# Redesigning a minibinder against an SRPBCC family protein

The target was an SRPBCC family protein from Micrococcales, possibly a single domain of it, and the starting design was a helical minibinder of 93 residues. The structures and binding effects described here were computed, with no experimental measurements involved.

Target sequence: MRLQRIVTVEKPLEKVFAYLSDFTTTTEWDPGTVRTVRTSGDGGFGTEYQNTSTFAGRQTELTYVVVDLVPNRHISLRGENKTVIANDTMTFREAGGKTEVTYTADFTFKGITRFIAPFLKPAFTRLGDEAETGMASALARL

Starting design: NERRRKLRRIAELIREIRELLREARRLARELGDSAEELAETIRQISDSLSRIVARVARDPDIDLDEVIYMLEVLKEAIEDVIARLRRRLRERQ

A model of the two together, with the target as the first chain:
């Protein structure tokens, strides 16, 4: 199950990347995130975060690891718990004096949770819409 | 005990979903071809329920809280289908 949202902001790309590549800022801009804390690393490749989020009426926890990072171009994280794998990628480009961020999240359900995944689509759509709005708002304040 | 209470809740949810599936099938038959996409959703919910029931029967260590959650998701899905079917039937009149 895949979500993709695009946010464009009139801010320097390097400033936008510095903010979003620190995954703990999801606590600030993602309404679905209760908290994200760094548990290992310095923000580079292999950095680990513990994310606590609300989704589809319950609280979930995922461990995220930075799996790809090219400064000022993209960052990818892999989140996982017992029921789901999340692959998150943010890409950054400059377009017309603005910074364009593309956030892509791919969710793969594990075990018996797969049997209900199709019925969670409305909740994923809400998650994506709220996150897009929150990201745009936070980036505007940079 | 707590396990027995959870198994009783699971049995109740399964009965409720089966009753809702019967009602949804009845409404979809009344609408005929105009309910085709909702009839497919009914089949998907029914298939998911059957898979959950089979897994519960087969796995003595299954997390019963997770099963209850999944059944609640299915119940909400079939309740939504019924609401959409009833709205369409009212609109035909």

The binder lay against a hydrophobic, helical stretch of the target. From the binder's second helix, Gln44 and Ile45 rested on target Phe119, Arg51 and Ile52 on Phe115, and Arg55 on Ile112, while Ser48 hydrogen-bonded to the backbone of Phe115. Binder Ile62, in a loop, also touched Ile112.

From the binder's third helix, Met70 met target Ile112 and Ile116, Val73 met Ile116 and Leu120, Leu74 met Ile116 and Phe119, and Ala77 met Phe119. Target Arg58, on a strand, formed a salt bridge with binder Glu66 and lay against Tyr69.

Each round made replacements in the binder and compared the result with the baseline, the best design up to that point.

## Round 1: Ile45→Val, Tyr69→Val, Leu74→Glu

Relative to the baseline, Ile45→Val, Tyr69→Val and Leu74→Glu seemed to strongly disfavor complex formation in the prediction. No reliable binding pose emerged. Burying a carboxylate against target Ile116 and Phe119 would be costly, but the two smaller valines may also have weakened packing on Phe119 and Arg58.

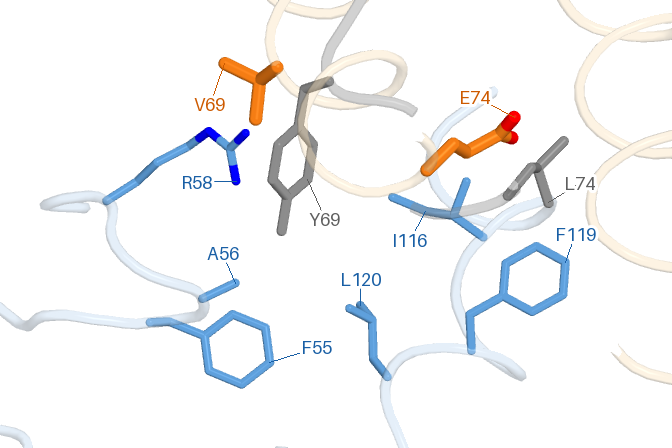
Tyr69→Val and Leu74→Glu near target Arg58, Ile116 and Phe119, with old side chains gray, new ones orange and target residues blue. The close-ups each come from a single predicted structure, whose polar contacts are dashed; the text goes by what most predictions agree on, which may be fewer bonds.

## Round 2: Gln44→Val, Arg51→Phe, Met70→Phe

Together, Gln44→Val, Arg51→Phe and Met70→Phe severely compromised predicted affinity. The binder could not be placed with confidence. Rigid rings may have fitted poorly where flexible chains had lain against target Phe115, Ile112 and Ile116, although no single replacement could be blamed.

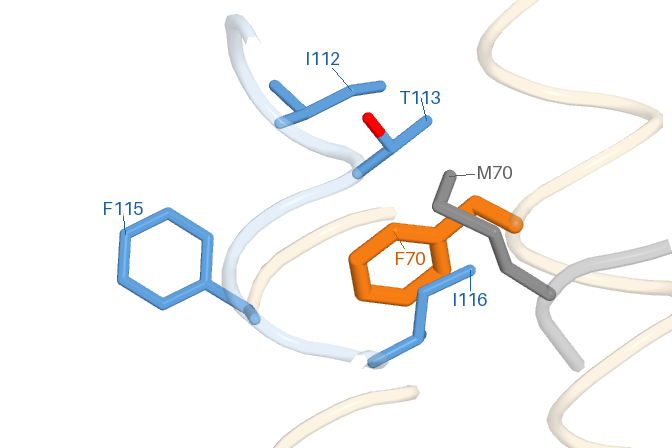
Met70→Phe beside target Ile112, Thr113, Phe115 and Ile116.

## Round 3: Ile52→Tyr

In the modelled complex, the Ile52→Tyr variant bound far less favorably than the baseline. Isoleucine had sat against target Phe115, whereas tyrosine gave no dependable pose. The site probably lacked room for a long ring with a polar tip.

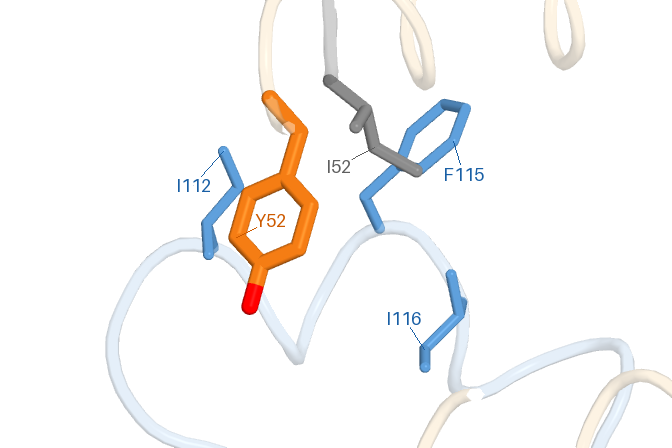
Ile52→Tyr beside target Ile112, Phe115 and Ile116.

## Round 4: Glu66→Ser, Leu74→Met

Glu66→Ser with Leu74→Met was predicted to disfavor complex formation heavily, and the pose became uncertain. Serine could not keep the salt bridge to target Arg58, and methionine changed the shape presented to Ile116 and Phe119. Either could have mattered.

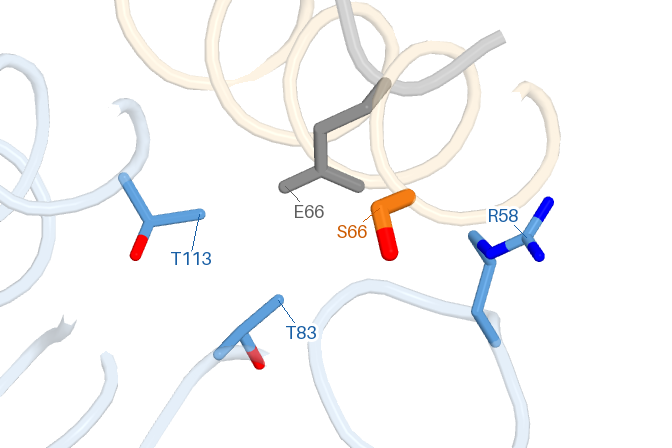
Glu66→Ser near target Arg58, Thr83 and Thr113.

## Round 5: Tyr69→Phe, Val73→Ala

The pair Tyr69→Phe and Val73→Ala lowered predicted affinity. Phenylalanine still lay against target Arg58, but alanine hardly reached Ile116 and Leu120, and binder Ile52 lost Phe115. Thinner hydrophobic packing was a plausible cause, though neither replacement was tested alone.

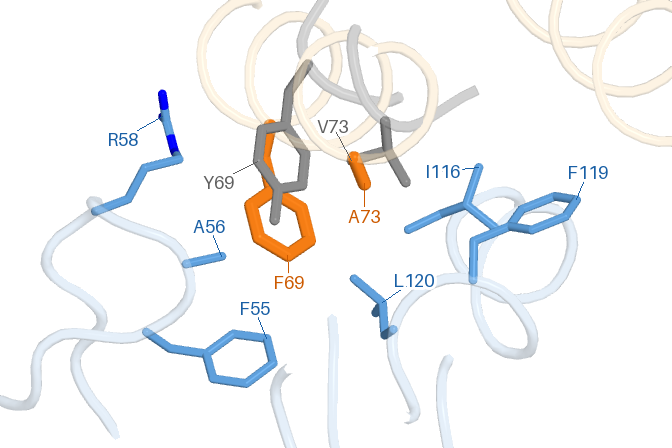
Tyr69→Phe and Val73→Ala near target Arg58, Ile116 and Leu120.

## Round 6: Tyr69→Asn

The Tyr69→Asn variant was computed to bind less favorably than the baseline. Asparagine only grazed target Arg58, and a new contact between binder Met70 and target Thr113 did not compensate. An aromatic ring offers arginine a broad face to rest on, which a short amide presumably could not replace.

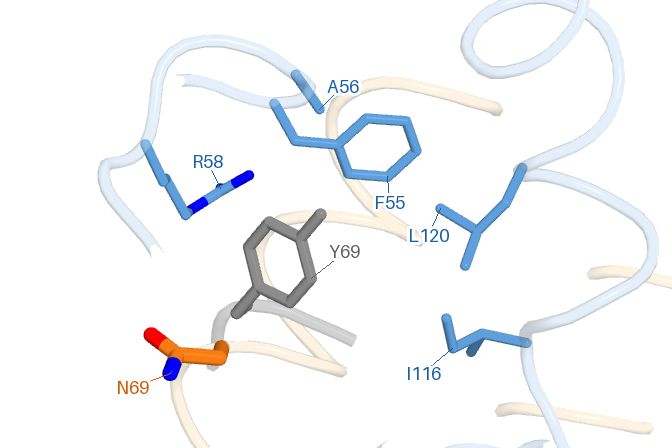
Tyr69→Asn near target Phe55, Ala56 and Arg58.

## Round 7: Ser48→Phe, Arg55→Val

Ser48→Phe and Arg55→Val appeared to work strongly against the modelled complex. No trustworthy pose remained. Phenylalanine lacks the hydroxyl with which serine could bond to the backbone of target Phe115, and valine has less reach toward Ile112 than arginine.

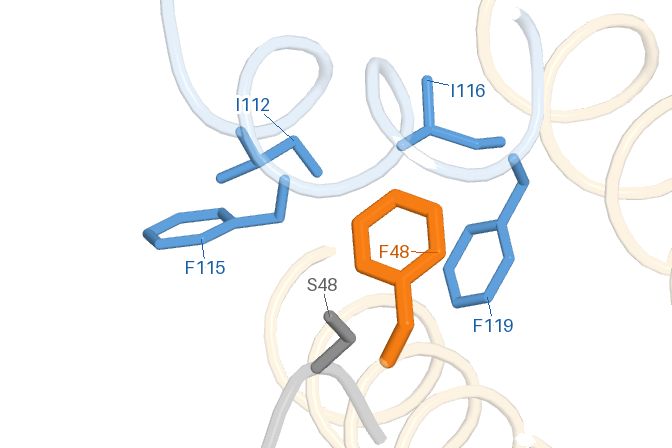
Ser48→Phe among target Ile112, Phe115, Ile116 and Phe119.

## Round 8: Arg55→Met, Tyr69→Thr, Ala77→Glu

Combining Arg55→Met, Tyr69→Thr and Ala77→Glu reduced predicted affinity. Methionine touched target Phe115 as well as Ile112, and glutamate stayed against Phe119, but threonine scarcely met Arg58. Binder Glu66 gained Ile112 and Met70 gained Thr113, while Ile62 lost Ile112 and Val73 lost Leu120. The missing ring echoed round 6, although a charge beside Phe119 may also have hurt.

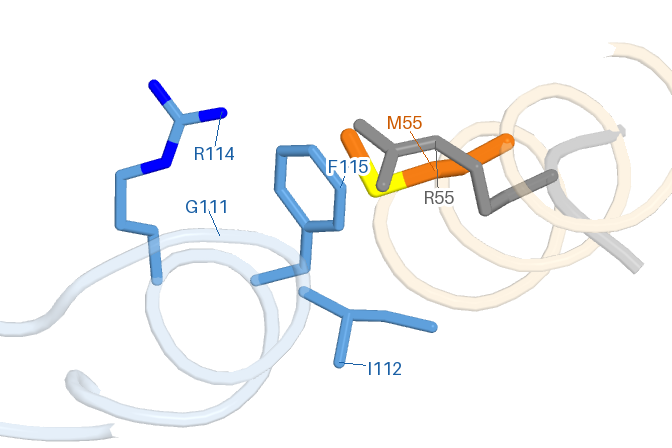
Arg55→Met beside target Ile112, Arg114 and Phe115.

## Round 9: Val73→Leu

In the model, the Val73→Leu variant bound less favorably than the baseline. Leucine kept target Ile116 but not Leu120. Binder Ile62 came away from Ile112 and Ala77 from Phe119, while Glu66 picked up Ile112 and Met70 picked up Thr113. Such scattered changes suggested that the larger side chain shifted the binder's seating.

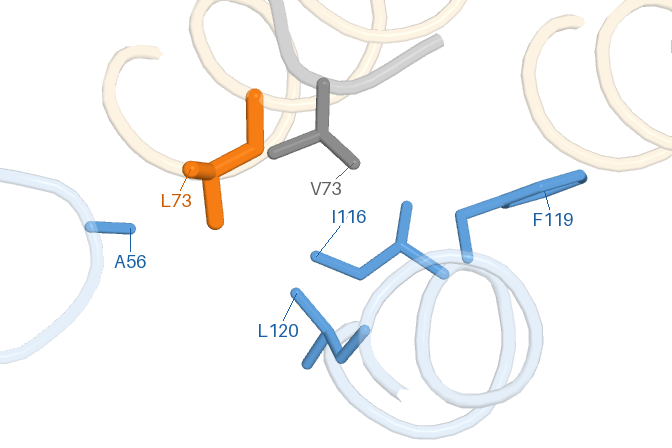
Val73→Leu near target Ile116, Phe119 and Leu120.

## Round 10: Glu66→Ala, Tyr69→Phe, Leu74→Val

Glu66→Ala, Tyr69→Phe and Leu74→Val were predicted to disfavor complex formation sharply, leaving no credible pose. Alanine gave up the salt bridge to target Arg58 with little to offer instead, and valine shortened the reach toward Ile116 and Phe119. As in rounds 1 and 4, Leu74 had changed alongside other residues, so its role remained unproven.

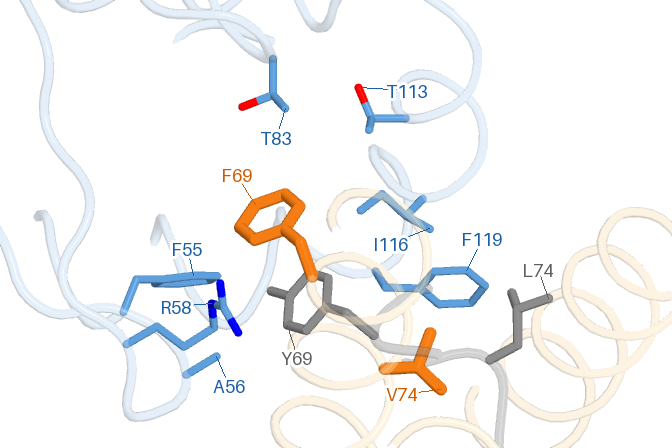
Tyr69→Phe and Leu74→Val near target Arg58, Ile116 and Phe119.

## Round 11: Arg51→Pro, Glu66→Asp, Ala77→Ser

The set Arg51→Pro, Glu66→Asp and Ala77→Ser compromised predicted affinity. Proline and serine still touched target Phe115 and Phe119, respectively, but the shorter aspartate lost Arg58 and merely brushed Thr83. Binder Ile52 lost Phe115 and Ile62 lost Ile112, while Met70 gained Thr113. Proline may also have distorted the second helix.

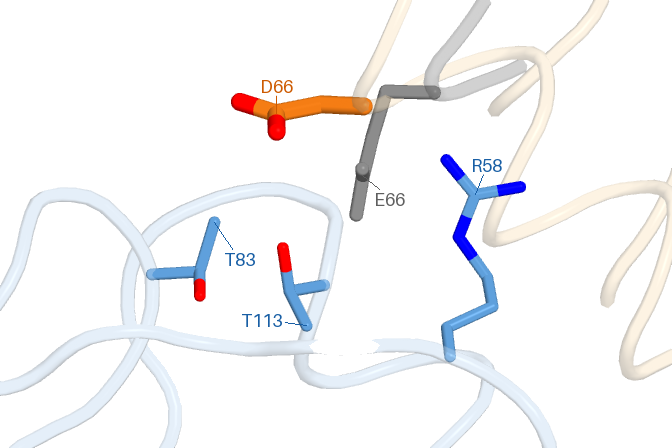
Glu66→Asp near target Arg58, Thr83 and Thr113.

## Round 12: Ile52→Val

The Ile52→Val variant was modelled as binding less favorably than the baseline. One carbon smaller, valine made only marginal contact with target Phe115. Read with round 3, this suggested a snug site that tyrosine overfilled and valine underfilled.

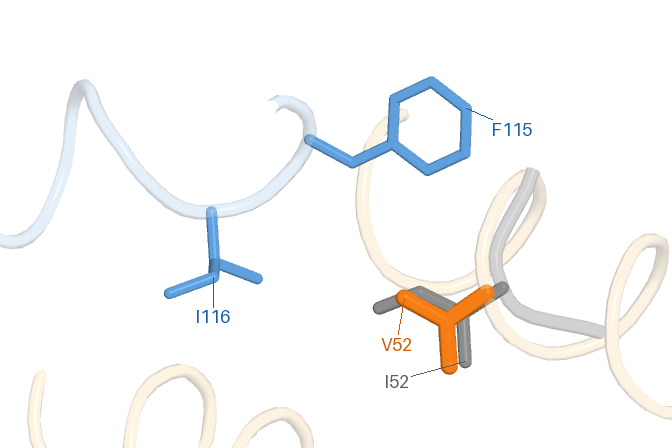
Ile52→Val beside target Phe115 and Ile116.

## Round 13: Gln44→Met, Glu66→Leu

Relative to the baseline, Gln44→Met and Glu66→Leu seemed to favor the predicted complex. Methionine kept target Phe119 and added Pro118. Leucine traded the Arg58 salt bridge for packing against Ile112 and Thr113, and binder Met70 also reached Thr113.

The salt bridge was thus dispensable in this combination. Leucine could probably bury nonpolar surface that serine, alanine and aspartate could not, although Met44 may have shared the credit. Both replacements entered the baseline.

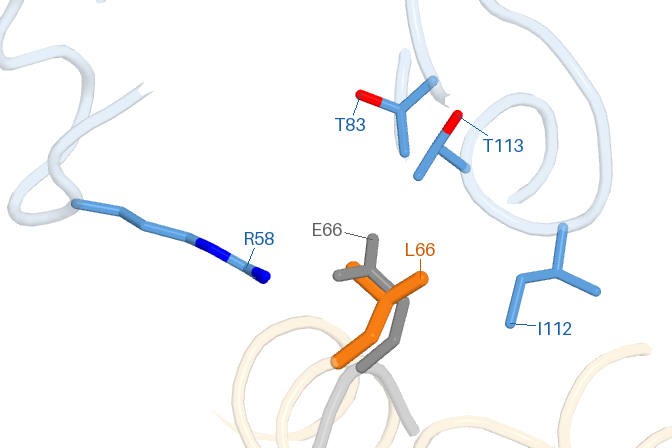
Glu66→Leu near target Arg58, Thr83, Ile112 and Thr113.

## Round 14: Ser48→Phe

On its own, Ser48→Phe drastically cut predicted affinity, and the pose was again unresolved. Losing the hydrogen bond to the backbone of target Phe115 while forcing a ring into a close approach was the likely cause. This replacement might have sufficed to explain round 7.

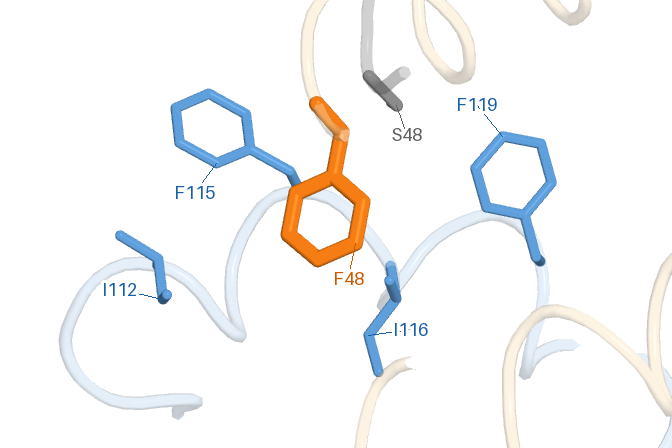
Ser48→Phe near target Ile112, Phe115, Ile116 and Phe119.

## Round 15: Asp65→Glu

In the computed complex, the Asp65→Glu variant bound about as favorably as the baseline. Aspartate, on the third helix, had only skimmed target Arg58. Glutamate formed a hydrogen bond to it through the backbone, but this peripheral contact apparently added little, and Asp65 was retained.

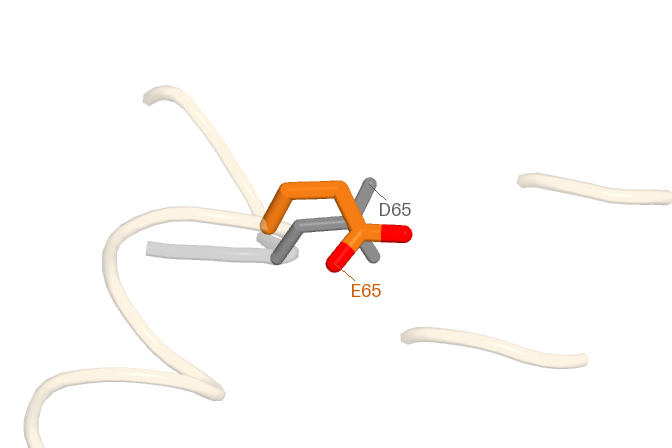
Asp65→Glu, with no target residue close enough to be drawn.

## Round 16: Ile45→Ala, Arg51→Lys, Tyr69→Phe

Ile45→Ala, Arg51→Lys and Tyr69→Phe were predicted to favor complex formation. Alanine still met target Phe119, lysine still met Phe115, and phenylalanine touched Ala56 as well as Arg58. Binder Met44 lost Phe119 and Leu74 lost Ile116, so the contacts did not fully explain the gain. A smaller residue at 45 may have let the helix settle closer. All three were carried forward.

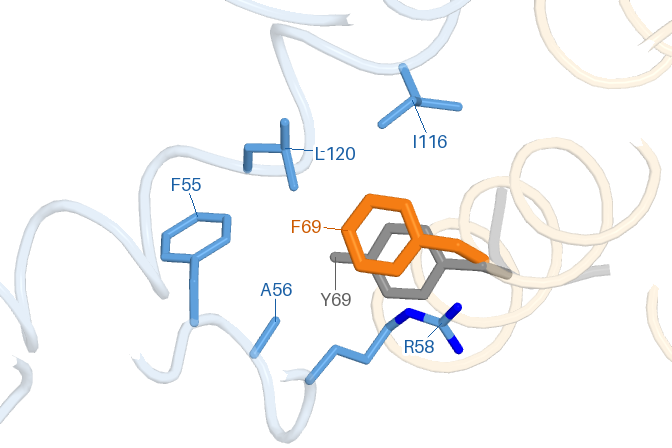
Tyr69→Phe near target Ala56, Arg58, Ile116 and Leu120.

## Round 17: Met44→Leu, Glu72→Thr, Leu74→Trp

Together, Met44→Leu, Glu72→Thr and Leu74→Trp greatly weakened predicted affinity. No convincing pose was found. Binder Met44 had rested on target Pro118, and Glu72 had hardly touched Arg58. Tryptophan may have crowded Phe119, where Leu74 had fitted, but its effect was not isolated.

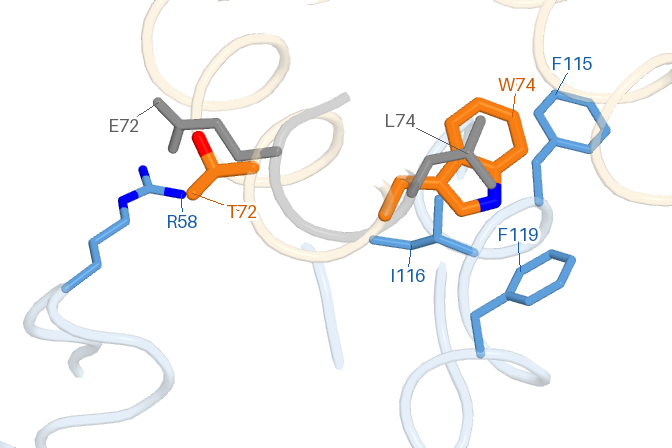
Leu74→Trp and Glu72→Thr near target Arg58, Ile116 and Phe119.

## Round 18: Ala45→Met, Ile62→Asn, Phe69→Tyr

The variant with Ala45→Met, Ile62→Asn and Phe69→Tyr was modelled as binding far less favorably than the baseline. Met45 remained on target Phe119, which binder Met44 and Ser48 now touched too. However, Asn62 lost Ile112 and found no stable partner, Tyr69 kept Arg58 without Ala56, and Met70 lost a contact with Phe115. Binder Arg55 also came close to target Arg114. Lost packing and repulsion between these positive charges may both have contributed.

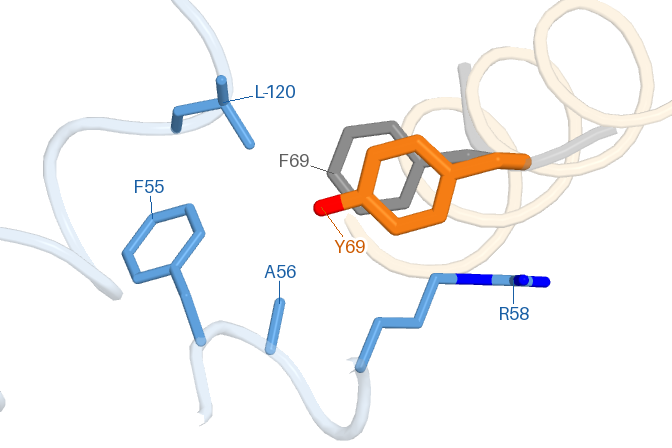
Phe69→Tyr near target Phe55, Ala56, Arg58 and Leu120.

## Round 19: Phe69→Trp

Relative to the baseline, Phe69→Trp seemed to favor formation of the modelled complex. Tryptophan kept target Ala56 and Arg58, extended to Ile116 and Leu120, and hydrogen-bonded to the backbone of Ala56. Binder Met70 lost Phe115. The larger indole ring apparently linked the target's loop and strand to its helical patch, while supplying an NH donor that phenylalanine lacks. This replacement was kept.

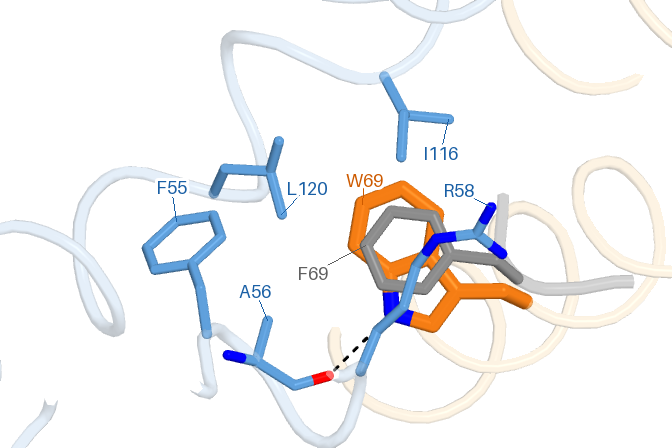
Phe69→Trp among target Ala56, Arg58, Ile116 and Leu120.

## The final design

The best design overall carried Gln44→Met, Ile45→Ala, Arg51→Lys, Glu66→Leu and Tyr69→Trp. It was predicted to bind far more favorably than the starting design, with a confidently modelled interface.

Final design: NERRRKLRRIAELIREIRELLREARRLARELGDSAEELAETIRMASDSLSKIVARVARDPDIDLDLVIWMLEVLKEAIEDVIARLRRRLRERQ

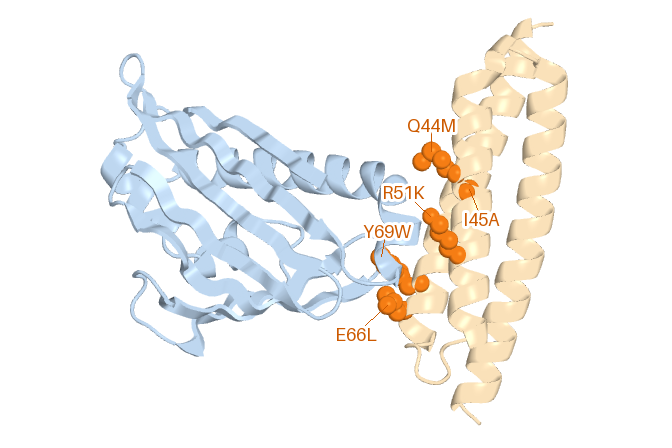
The final complex, with the target pale blue, the binder pale orange and side chains that differ from the start shown as orange spheres.

## What this target wants from a binder

The predictions favored closely fitted nonpolar side chains over target Ile112, Phe115, Ile116, Phe119 and Leu120. Single replacements gave the clearest guidance. They favored tryptophan at binder position 69, spanning target Ala56, Arg58, Ile116 and Leu120. They also favored keeping the small, hydrogen-bonding Ser48 and the medium-sized Ile52 against Phe115, and the compact Val73 against Ile116, Phe119 and Leu120.

Grouped replacements gave softer support for a hydrophobic Leu66 beside target Ile112 and Thr113, Met44 on Pro118, a small Ala45 on Phe119 and a long-chained Lys51 on Phe115. Binder Arg55, Ile62 and Met70 completed the cover of Ile112, with Leu74 and Ala77 on Phe119. Every variant that altered Leu74 lost its pose, though always with other changes present.

The models argued against aromatic bulk at binder positions 48 and 52, shrinking 52, enlarging 73 and placing short polar residues at 69. More tentatively, they discouraged small residues at 66 and new polar or charged groups facing the hydrophobic patch.